Reshaping a nanobody against a ribonuclease P protein

The target is the protein component of ribonuclease P, the enzyme that trims the 5′ end of precursor tRNA, from a Parcubacteria group bacterium. The sequence used here may represent one domain of the protein.

Target sequence: MISKNRRIPRELFKPLLESRKYFNSAHFSLRIAKAETPRLTISVSKKVSKKAVVRNKIRRRVYSAVHNLMPELSDNLFLLIAKAGSENIKGQDLKDELVELLKKV

The site spans a helical stretch bearing Phe13, Lys14, Leu16, Leu17 and Glu18, and strands bearing Tyr22, Arg31, Thr41, Ser43, Leu79, Ile81 and Ala82. Loops add Arg10, Glu11, Ser19, Arg20, Ser45 and Lys47.

Starting nanobody: QVQLQESGGGLVQAGGSLRLSCAASGSDFSDSFMGWYRQAPGKQREFVAISHDEYTSYAGSVKGRFTISRDNAKNTVYLQMNSLEPEDTAVYYCNVVLGPNSYWGQGTQVTVSA

Predicted structure:
């Protein structure tokens, strides 16, 4: 689980709104904007699941999977957005997908 | 085809309130950014507020007075504007960002008289 200071603060969501850098994988999309330090947040909407327990499980899996990747991330804001079906990916498959997605940056 | 329909503008006295609405149609907006910009006469369009998932952010000039909210069942974003000042007079534009695409409403006039 990455610490809150490595997550995107609310006041920095405007650069993400204005960014044109958008990437996809099977279970996630990624929007990035330039920043002074790398920050990452996973967004899981009720479209993925109406159950908060399920959405929080996806968040925990993603944050666990990216924990060791954080030092290698470029100086950007990284907003991951979970797609429908993302509750079904976990473990090494999840990590491999996120590595491939983040390499597109 | 994405369509945005704004409403709720008008004339109000200083200290008053207005609520703007922007209804989006033509796509799945679950993962969209929805927000508001404004443009006063002779000035550049400026950011007002943004909503994405549970996150909201505001321009400093409106923080504490304006509240953005959304109803995902109706694909509608709202801007509740309280304690209005003459300096808030502008055309207010709805903005929706979905994937690589950005969409803009036609604008709604807000006029705040002294």
């Amino acid at each position: 689980m990455i610490s809150k200071n490595r997550r995107i603060p609310r006041e920095l969501f405007k650069p993400l709104l204005e960014s044109r850098k958008y990437f996809n994988s099977a279970h996630f999309s990624l929007r990035i904007a330039k920043a002074e330090t790398p920050r990452l947040t996973i967004s899981v909407s009720k479209k993925v699941s109406k159950k908060a327990v399920v959405r929080n499980k996806i968040r925990r899996r993603v944050y666990s999977a990216v924990h060791n990747l954080m030092p290698e991330l470029s100086d950007n804001l990284f907003l991951l957005i979970a797609k429908a079906g993302s509750e079904n990916i976990k473990g090494q498959d999840l990590k491999d997908e996120l590595v491939e997605l983040l390499k597109k940056v | 085809q994405v369509q945005l329909q704004e409403s709720g503008g008008g004339l109000v006295q200083a200290g008053g309130s207005l609520r703007l609405s922007c209804a989006a149609s033509g796509s799945d907006f679950s993962d969209s950014f929805m927000g508001w910009y404004r443009q006063a006469p002779g000035k550049q369009r400026e950011f007002v507020a943004i909503s994405h998932d549970e996150y909201t952010s505001y321009a400093g000039s409106v923080k504490g007075r304006f509240t953005i909210s959304r109803d995902n069942a109706k694909n509608t974003v709202y801007l509740q504007m309280n304690s209005l000042e003459p300096e808030d007079t502008a055309v207010y534009y709805c903005n929706v960002v979905l994937g690589p695409n950005s969409y803009w409403g036609q604008g709604t006039q807000v006029t705040v008289s002294a």

Numbering runs sequentially along each chain and follows no antibody scheme. Every structure and outcome here comes from prediction, and binding has not been measured. Each step alters the incumbent, the best design so far, and is judged against it. All swaps are in the binder, whose variable loops are called CDR1, CDR2 and CDR3.

Step 1. What follows from changing aspartate 28 to glutamate in CDR1?

Result: The swap is predicted to be neutral, and the starting design stays. Asp28 forms a salt bridge with target Lys47, whereas the longer glutamate only rests against it. Elsewhere, binder Asp31 gains a hydrogen bond to target Ser45, while binder Ser30 and His52 lose their contacts with target Lys47 and Ile81, respectively. These shifts may roughly cancel.

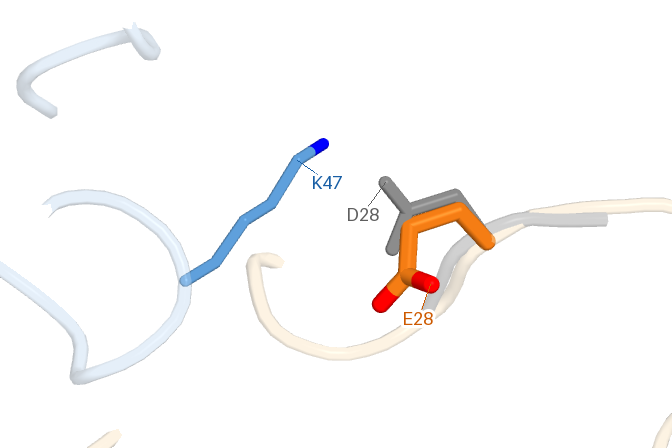
Aspartate 28 to glutamate beside target Lys47, with the old side chain in gray, the new one in orange and the target in blue. The close-ups each come from a single predicted structure, whose polar contacts are dashed; the text goes by what most predictions agree on, which may be fewer bonds.

Step 2. How does the design fare with two CDR2 swaps, aspartate 53 to serine and serine 57 to threonine?

Result: It scores about level with the incumbent, so neither is kept. Ser53 gives up the aspartate's hydrogen bond to target Ser43. Thr57 preserves a hydrogen bond to the backbone of target Arg10 and adds contact with neighboring Glu11. Either both changes matter little or one offsets the other.

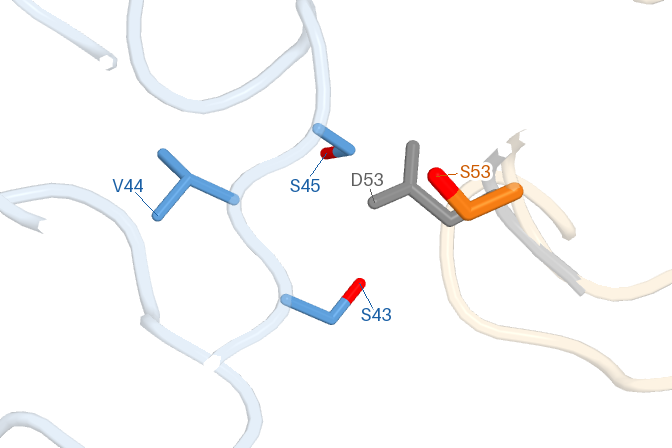
Aspartate 53 to serine, with target Ser43, Val44 and Ser45.

Step 3. What if serine 30 to glutamate in CDR1 is combined with valine 97 to threonine in CDR3?

Result: The pair is strongly disfavored by the calculation and is dropped. In the incumbent, Ser30 touches target Lys47 and Val97 lies against target Leu17, but the variant cannot be placed reliably. A hydroxyl beside the nonpolar leucine may be costly, although the two swaps cannot be judged separately.

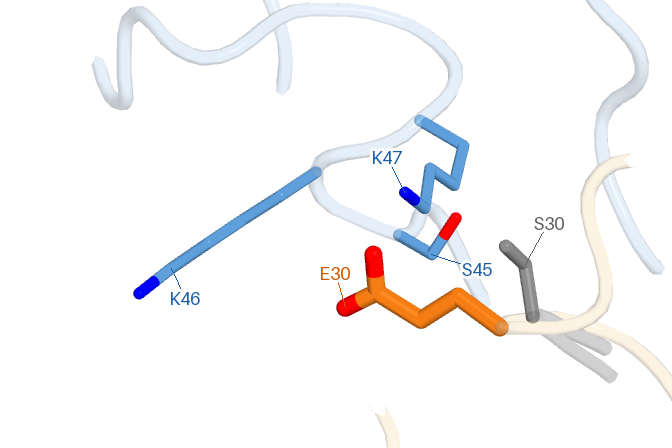
Serine 30 to glutamate, with target Ser45, Lys46 and Lys47.

Step 4. What is the effect of serine 102 to arginine in CDR3?

Result: This is a large predicted gain, and Arg102 is carried forward. The serine has no consistent partner. Arginine reaches the backbone of target Leu17, Glu18 and Ser19, donating hydrogen bonds while lying against Glu18. Backbone carbonyls at a helix end are often free to accept such bonds, which may outweigh repulsion from target Arg20 and Arg31 nearby. Binder Asp31 also gains a hydrogen bond to target Ser45, and binder His52 meets target Leu79.

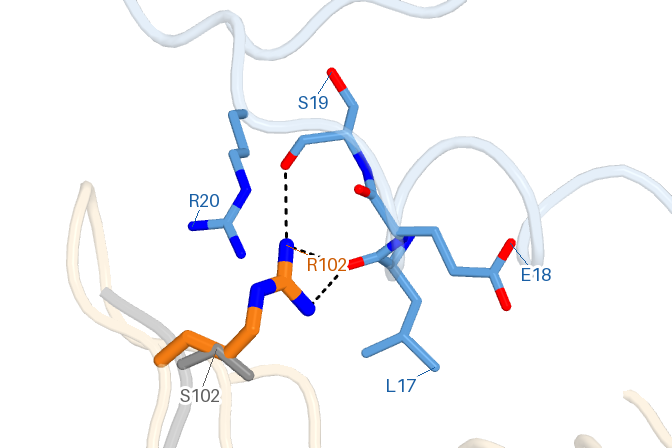
Serine 102 to arginine, with target Leu17, Glu18, Ser19 and Arg20.

Step 5. How does phenylalanine 33 to tyrosine, which adds a hydroxyl in CDR1, compare?

Result: The variant scores far below the incumbent, so Phe33 stays. Its ring nestles among target Leu16, Leu17, Arg31 and Leu79, and with tyrosine no dependable arrangement emerges. This largely nonpolar patch probably lacks the room or the partner that a hydroxyl needs.

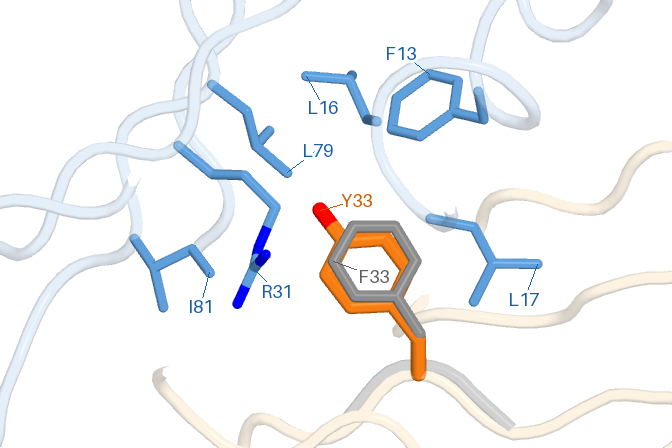
Phenylalanine 33 to tyrosine, overlaid on the earlier design's pose, with target Phe13, Leu16, Leu17, Arg31, Leu79 and Ile81.

Step 6. What does a charge reversal in CDR3, arginine 102 to glutamate, do?

Result: It is predicted to be strongly deleterious and is discarded. The binder's position becomes uncertain. A negative charge might seem suited to target Arg20 and Arg31, but glutamate cannot donate arginine's hydrogen bonds to the target backbone, and these appear to matter more than matching charges.

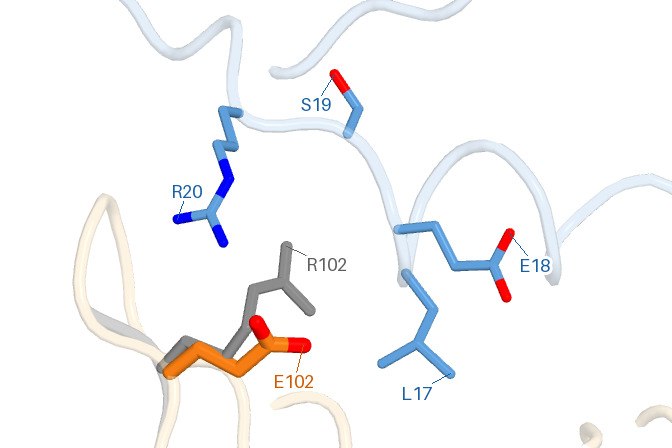
Arginine 102 to glutamate, overlaid on the earlier design's pose, with target Leu17 through Arg20.

Step 7. What comes of changing aspartate 31 to glutamine in CDR1?

Result: There is a predicted loss, and Asp31 remains. Both side chains touch target Ile81. Aspartate also has a hydrogen bond to target Ser45 and a salt bridge with Lys47, which glutamine trades for a hydrogen bond to the backbone of target Ala82. That bond seems insufficient to replace the charged pairing and its neighboring hydrogen bond.

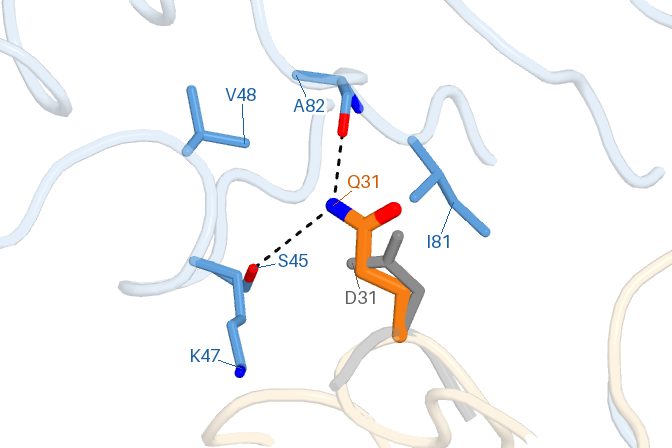
Aspartate 31 to glutamine, with target Ser45, Lys47, Val48, Ile81 and Ala82.

Step 8. Where does arginine 102 to methionine, a long but uncharged residue, leave the design?

Result: It scores far below the incumbent, which keeps its arginine. Methionine only grazes target Leu17, Glu18 and Arg20, making none of the backbone hydrogen bonds, and binder Asp31 loses its bond to target Ser45. Taken with serine and glutamate, this suggests that the position needs both reach and hydrogen bond donors.

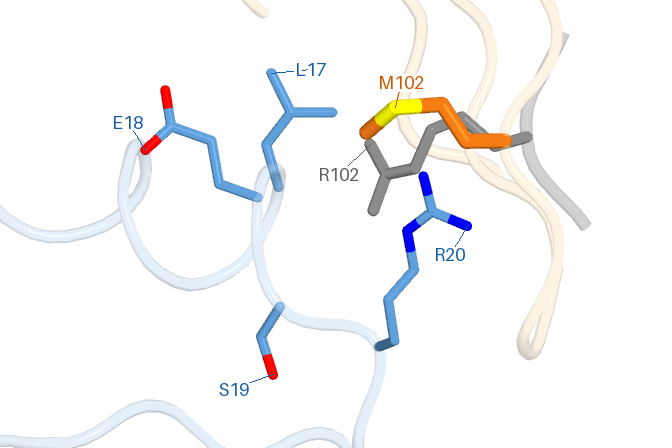
Arginine 102 to methionine, with target Leu17 through Arg20.

Step 9. What happens with aspartate 28 to proline in CDR1 plus aspartate 53 to tyrosine in CDR2?

Result: The calculation strongly disfavors the combination, and neither swap is kept. In the incumbent, Asp28 now only brushes target Lys47, while Asp53 hydrogen bonds to target Ser43. The variant has no well-defined placement. Proline could distort its loop or tyrosine could crowd the target, but neither effect is isolated.

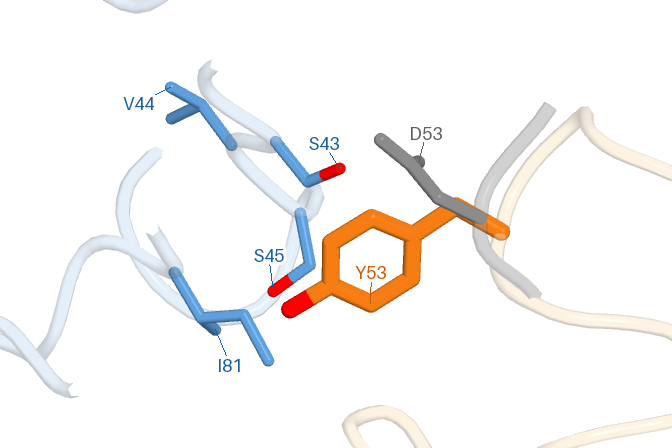
Aspartate 53 to tyrosine, with target Ser43, Val44, Ser45 and Ile81.

Step 10. How does the design respond to serine 57 to lysine in CDR2?

Result: A large predicted loss leaves Ser57 in place. The serine hydrogen bonds to the backbone of target Arg10, and with lysine the complex is no longer predicted with confidence. Since threonine keeps that bond in step 2, a short hydroxyl side chain may suit this close approach better than a long, positive one.

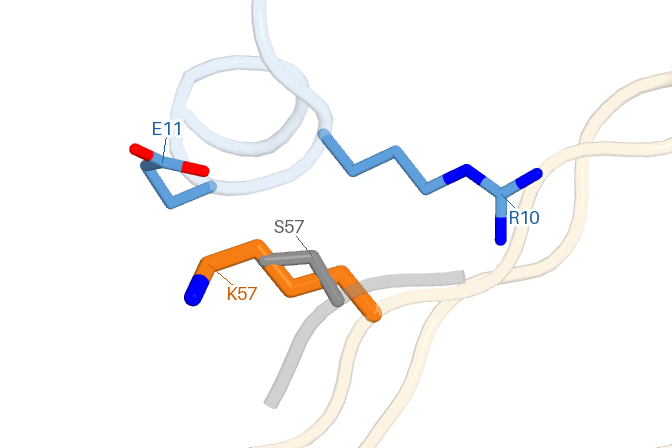
Serine 57 to lysine, with target Arg10 and Glu11.

Step 11. What about aspartate 53 to threonine, alone, in CDR2?

Result: The swap is predicted to be strongly deleterious and is set aside. Threonine retains the hydrogen bond to target Ser43, but neighboring binder His52 loses both its own bond to Ser43 and its contact with target Leu79. The contacts at position 53 do not explain the loss. Threonine's branched side chain may disturb the loop, which would fit the tolerance of unbranched serine in step 2.

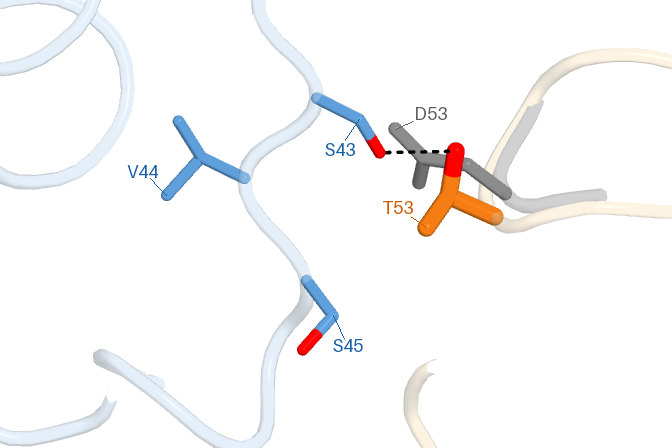
Aspartate 53 to threonine, with target Ser43, Val44 and Ser45.

Step 12. What results from serine 57 to aspartate in CDR2 together with arginine 102 to serine in CDR3?

Result: The pair scores far below the incumbent and is dropped. Both original residues hydrogen bond to the target backbone, and the variant finds no reliable fit. Returning to Ser102 undoes the large gain of step 4. Asp57 may add to the damage, since the starting design has a defined interface with serine at both positions.

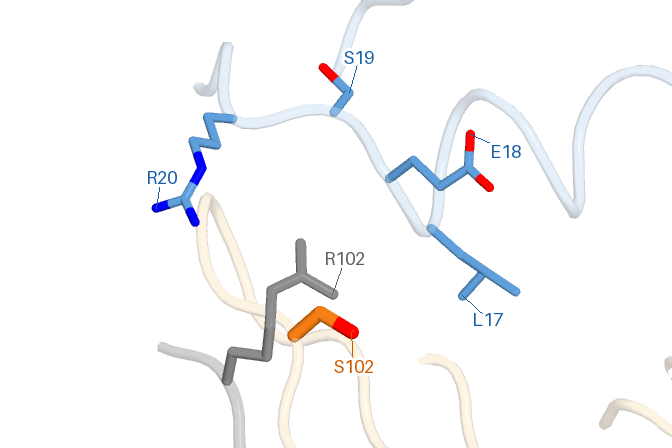
Arginine 102 to serine, with target Leu17 through Arg20.

Step 13. What is the outcome of valine 97 to aspartate in CDR3?

Result: Aspartate is heavily disfavored by the calculation, so Val97 stays. Valine makes a nonpolar contact with target Leu17, whereas the variant's contacts are too uncertain to read. Burying a charge against leucine probably carries a steep cost in lost hydration.

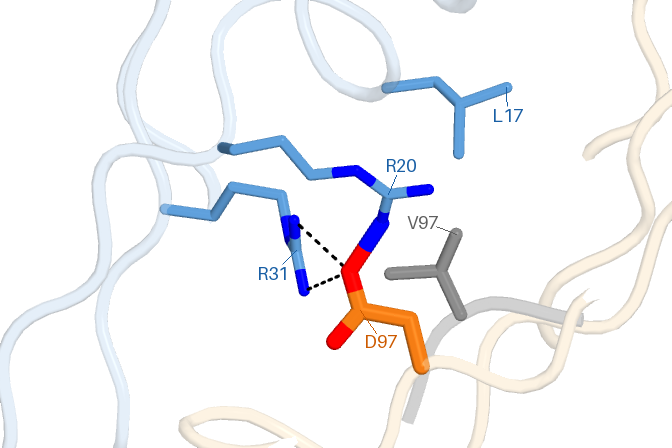
Valine 97 to aspartate, with target Leu17, Arg20 and Arg31.

Step 14. How does phenylalanine 33 to tryptophan in CDR1 fare?

Result: The predicted loss is large, and Phe33 is retained. The snug fit against target Leu16, Leu17, Arg31 and Leu79 gives way to an uncertain complex. Tyrosine and tryptophan each add bulk and a polar group, so size, polarity or both may be responsible.

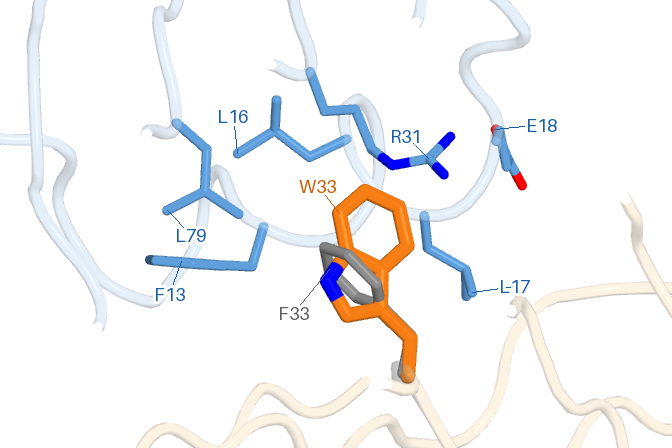
Phenylalanine 33 to tryptophan, overlaid on the earlier design's pose, with target Phe13, Leu16, Leu17, Glu18, Arg31 and Leu79.

Step 15. What do histidine 52 to tyrosine and tyrosine 55 to arginine, both in CDR2, do together?

Result: They are predicted to be beneficial, and both join Arg102 in the incumbent. Like histidine, Tyr52 hydrogen bonds to target Ser43 and touches Leu79, but it leaves target Ile81 and lies against Phe13 and Ser43. Arg55 keeps the old tyrosine's contact with target Phe13 and loses that with Thr41. Fuller coverage of Phe13 may explain the gain, though neither swap can be credited alone.

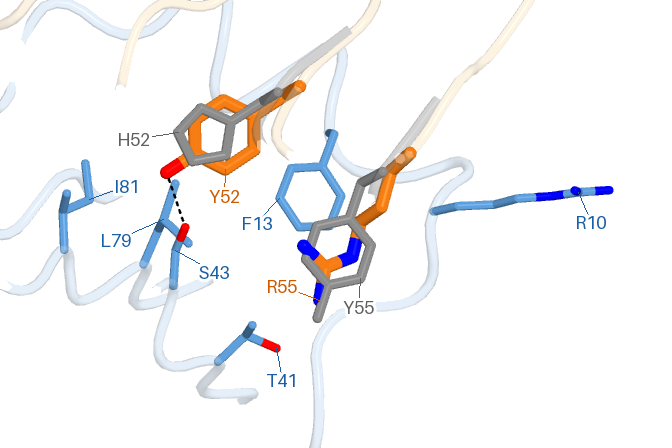
Histidine 52 to tyrosine and tyrosine 55 to arginine, with target Arg10, Phe13, Thr41, Ser43, Leu79 and Ile81.

Step 16. What follows from asparagine 95 to isoleucine in CDR3?

Result: The variant scores above the incumbent and replaces it. Asparagine scarcely reaches target Leu17, while isoleucine settles against it. This probably extends the nonpolar enclosure that binder Phe33, Tyr37, Ile50 and Val97 already form around that leucine.

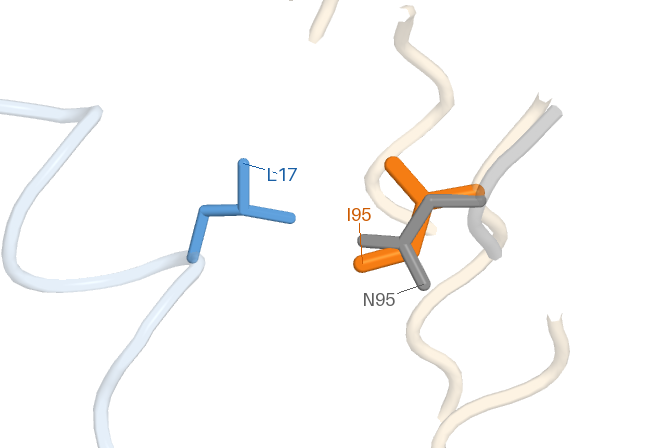
Asparagine 95 to isoleucine, with target Leu17.

The best design overall carries histidine 52 to tyrosine, tyrosine 55 to arginine, asparagine 95 to isoleucine and serine 102 to arginine. It scores far above the start, and its interface is predicted with confidence.

Final nanobody: QVQLQESGGGLVQAGGSLRLSCAASGSDFSDSFMGWYRQAPGKQREFVAISYDERTSYAGSVKGRFTISRDNAKNTVYLQMNSLEPEDTAVYYCIVVLGPNRYWGQGTQVTVSA

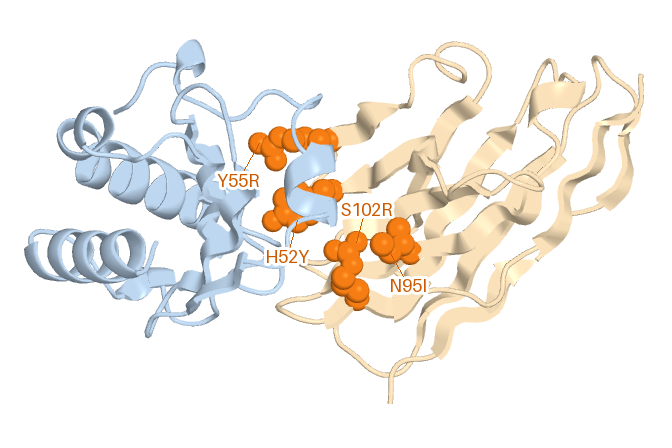
The whole final complex, with the target in pale blue, the binder in pale orange and the side chains that differ from the start as orange spheres.

Against this target, the predictions favor a nonpolar center built around target Leu17 by binder Phe33, Tyr37, Phe47, Ile50, Ile95 and Val97. Phenylalanine is the preferred ring at position 33, and positions 95 and 97 suit branched hydrocarbon side chains. Beside them, binder Tyr52 and Arg55 are favored as a pair, both lying against target Phe13.

Around that center, the predictions favor well-placed polar groups. Binder Arg102, which brings the largest predicted gain, still hydrogen bonds to the backbone of target Leu17 in the final design. Binder Asp31 pairs with target Ser45 and Lys47, while binder Tyr52 and Asp53 both bond to target Ser43.

The calculation disfavors tyrosine or tryptophan at binder position 33, aspartate at 97, glutamine at 31, threonine at 53 and lysine at 57. At 102, it disfavors side chains that cannot reach the target backbone and donate hydrogen bonds to it, even when their charge looks like the better match.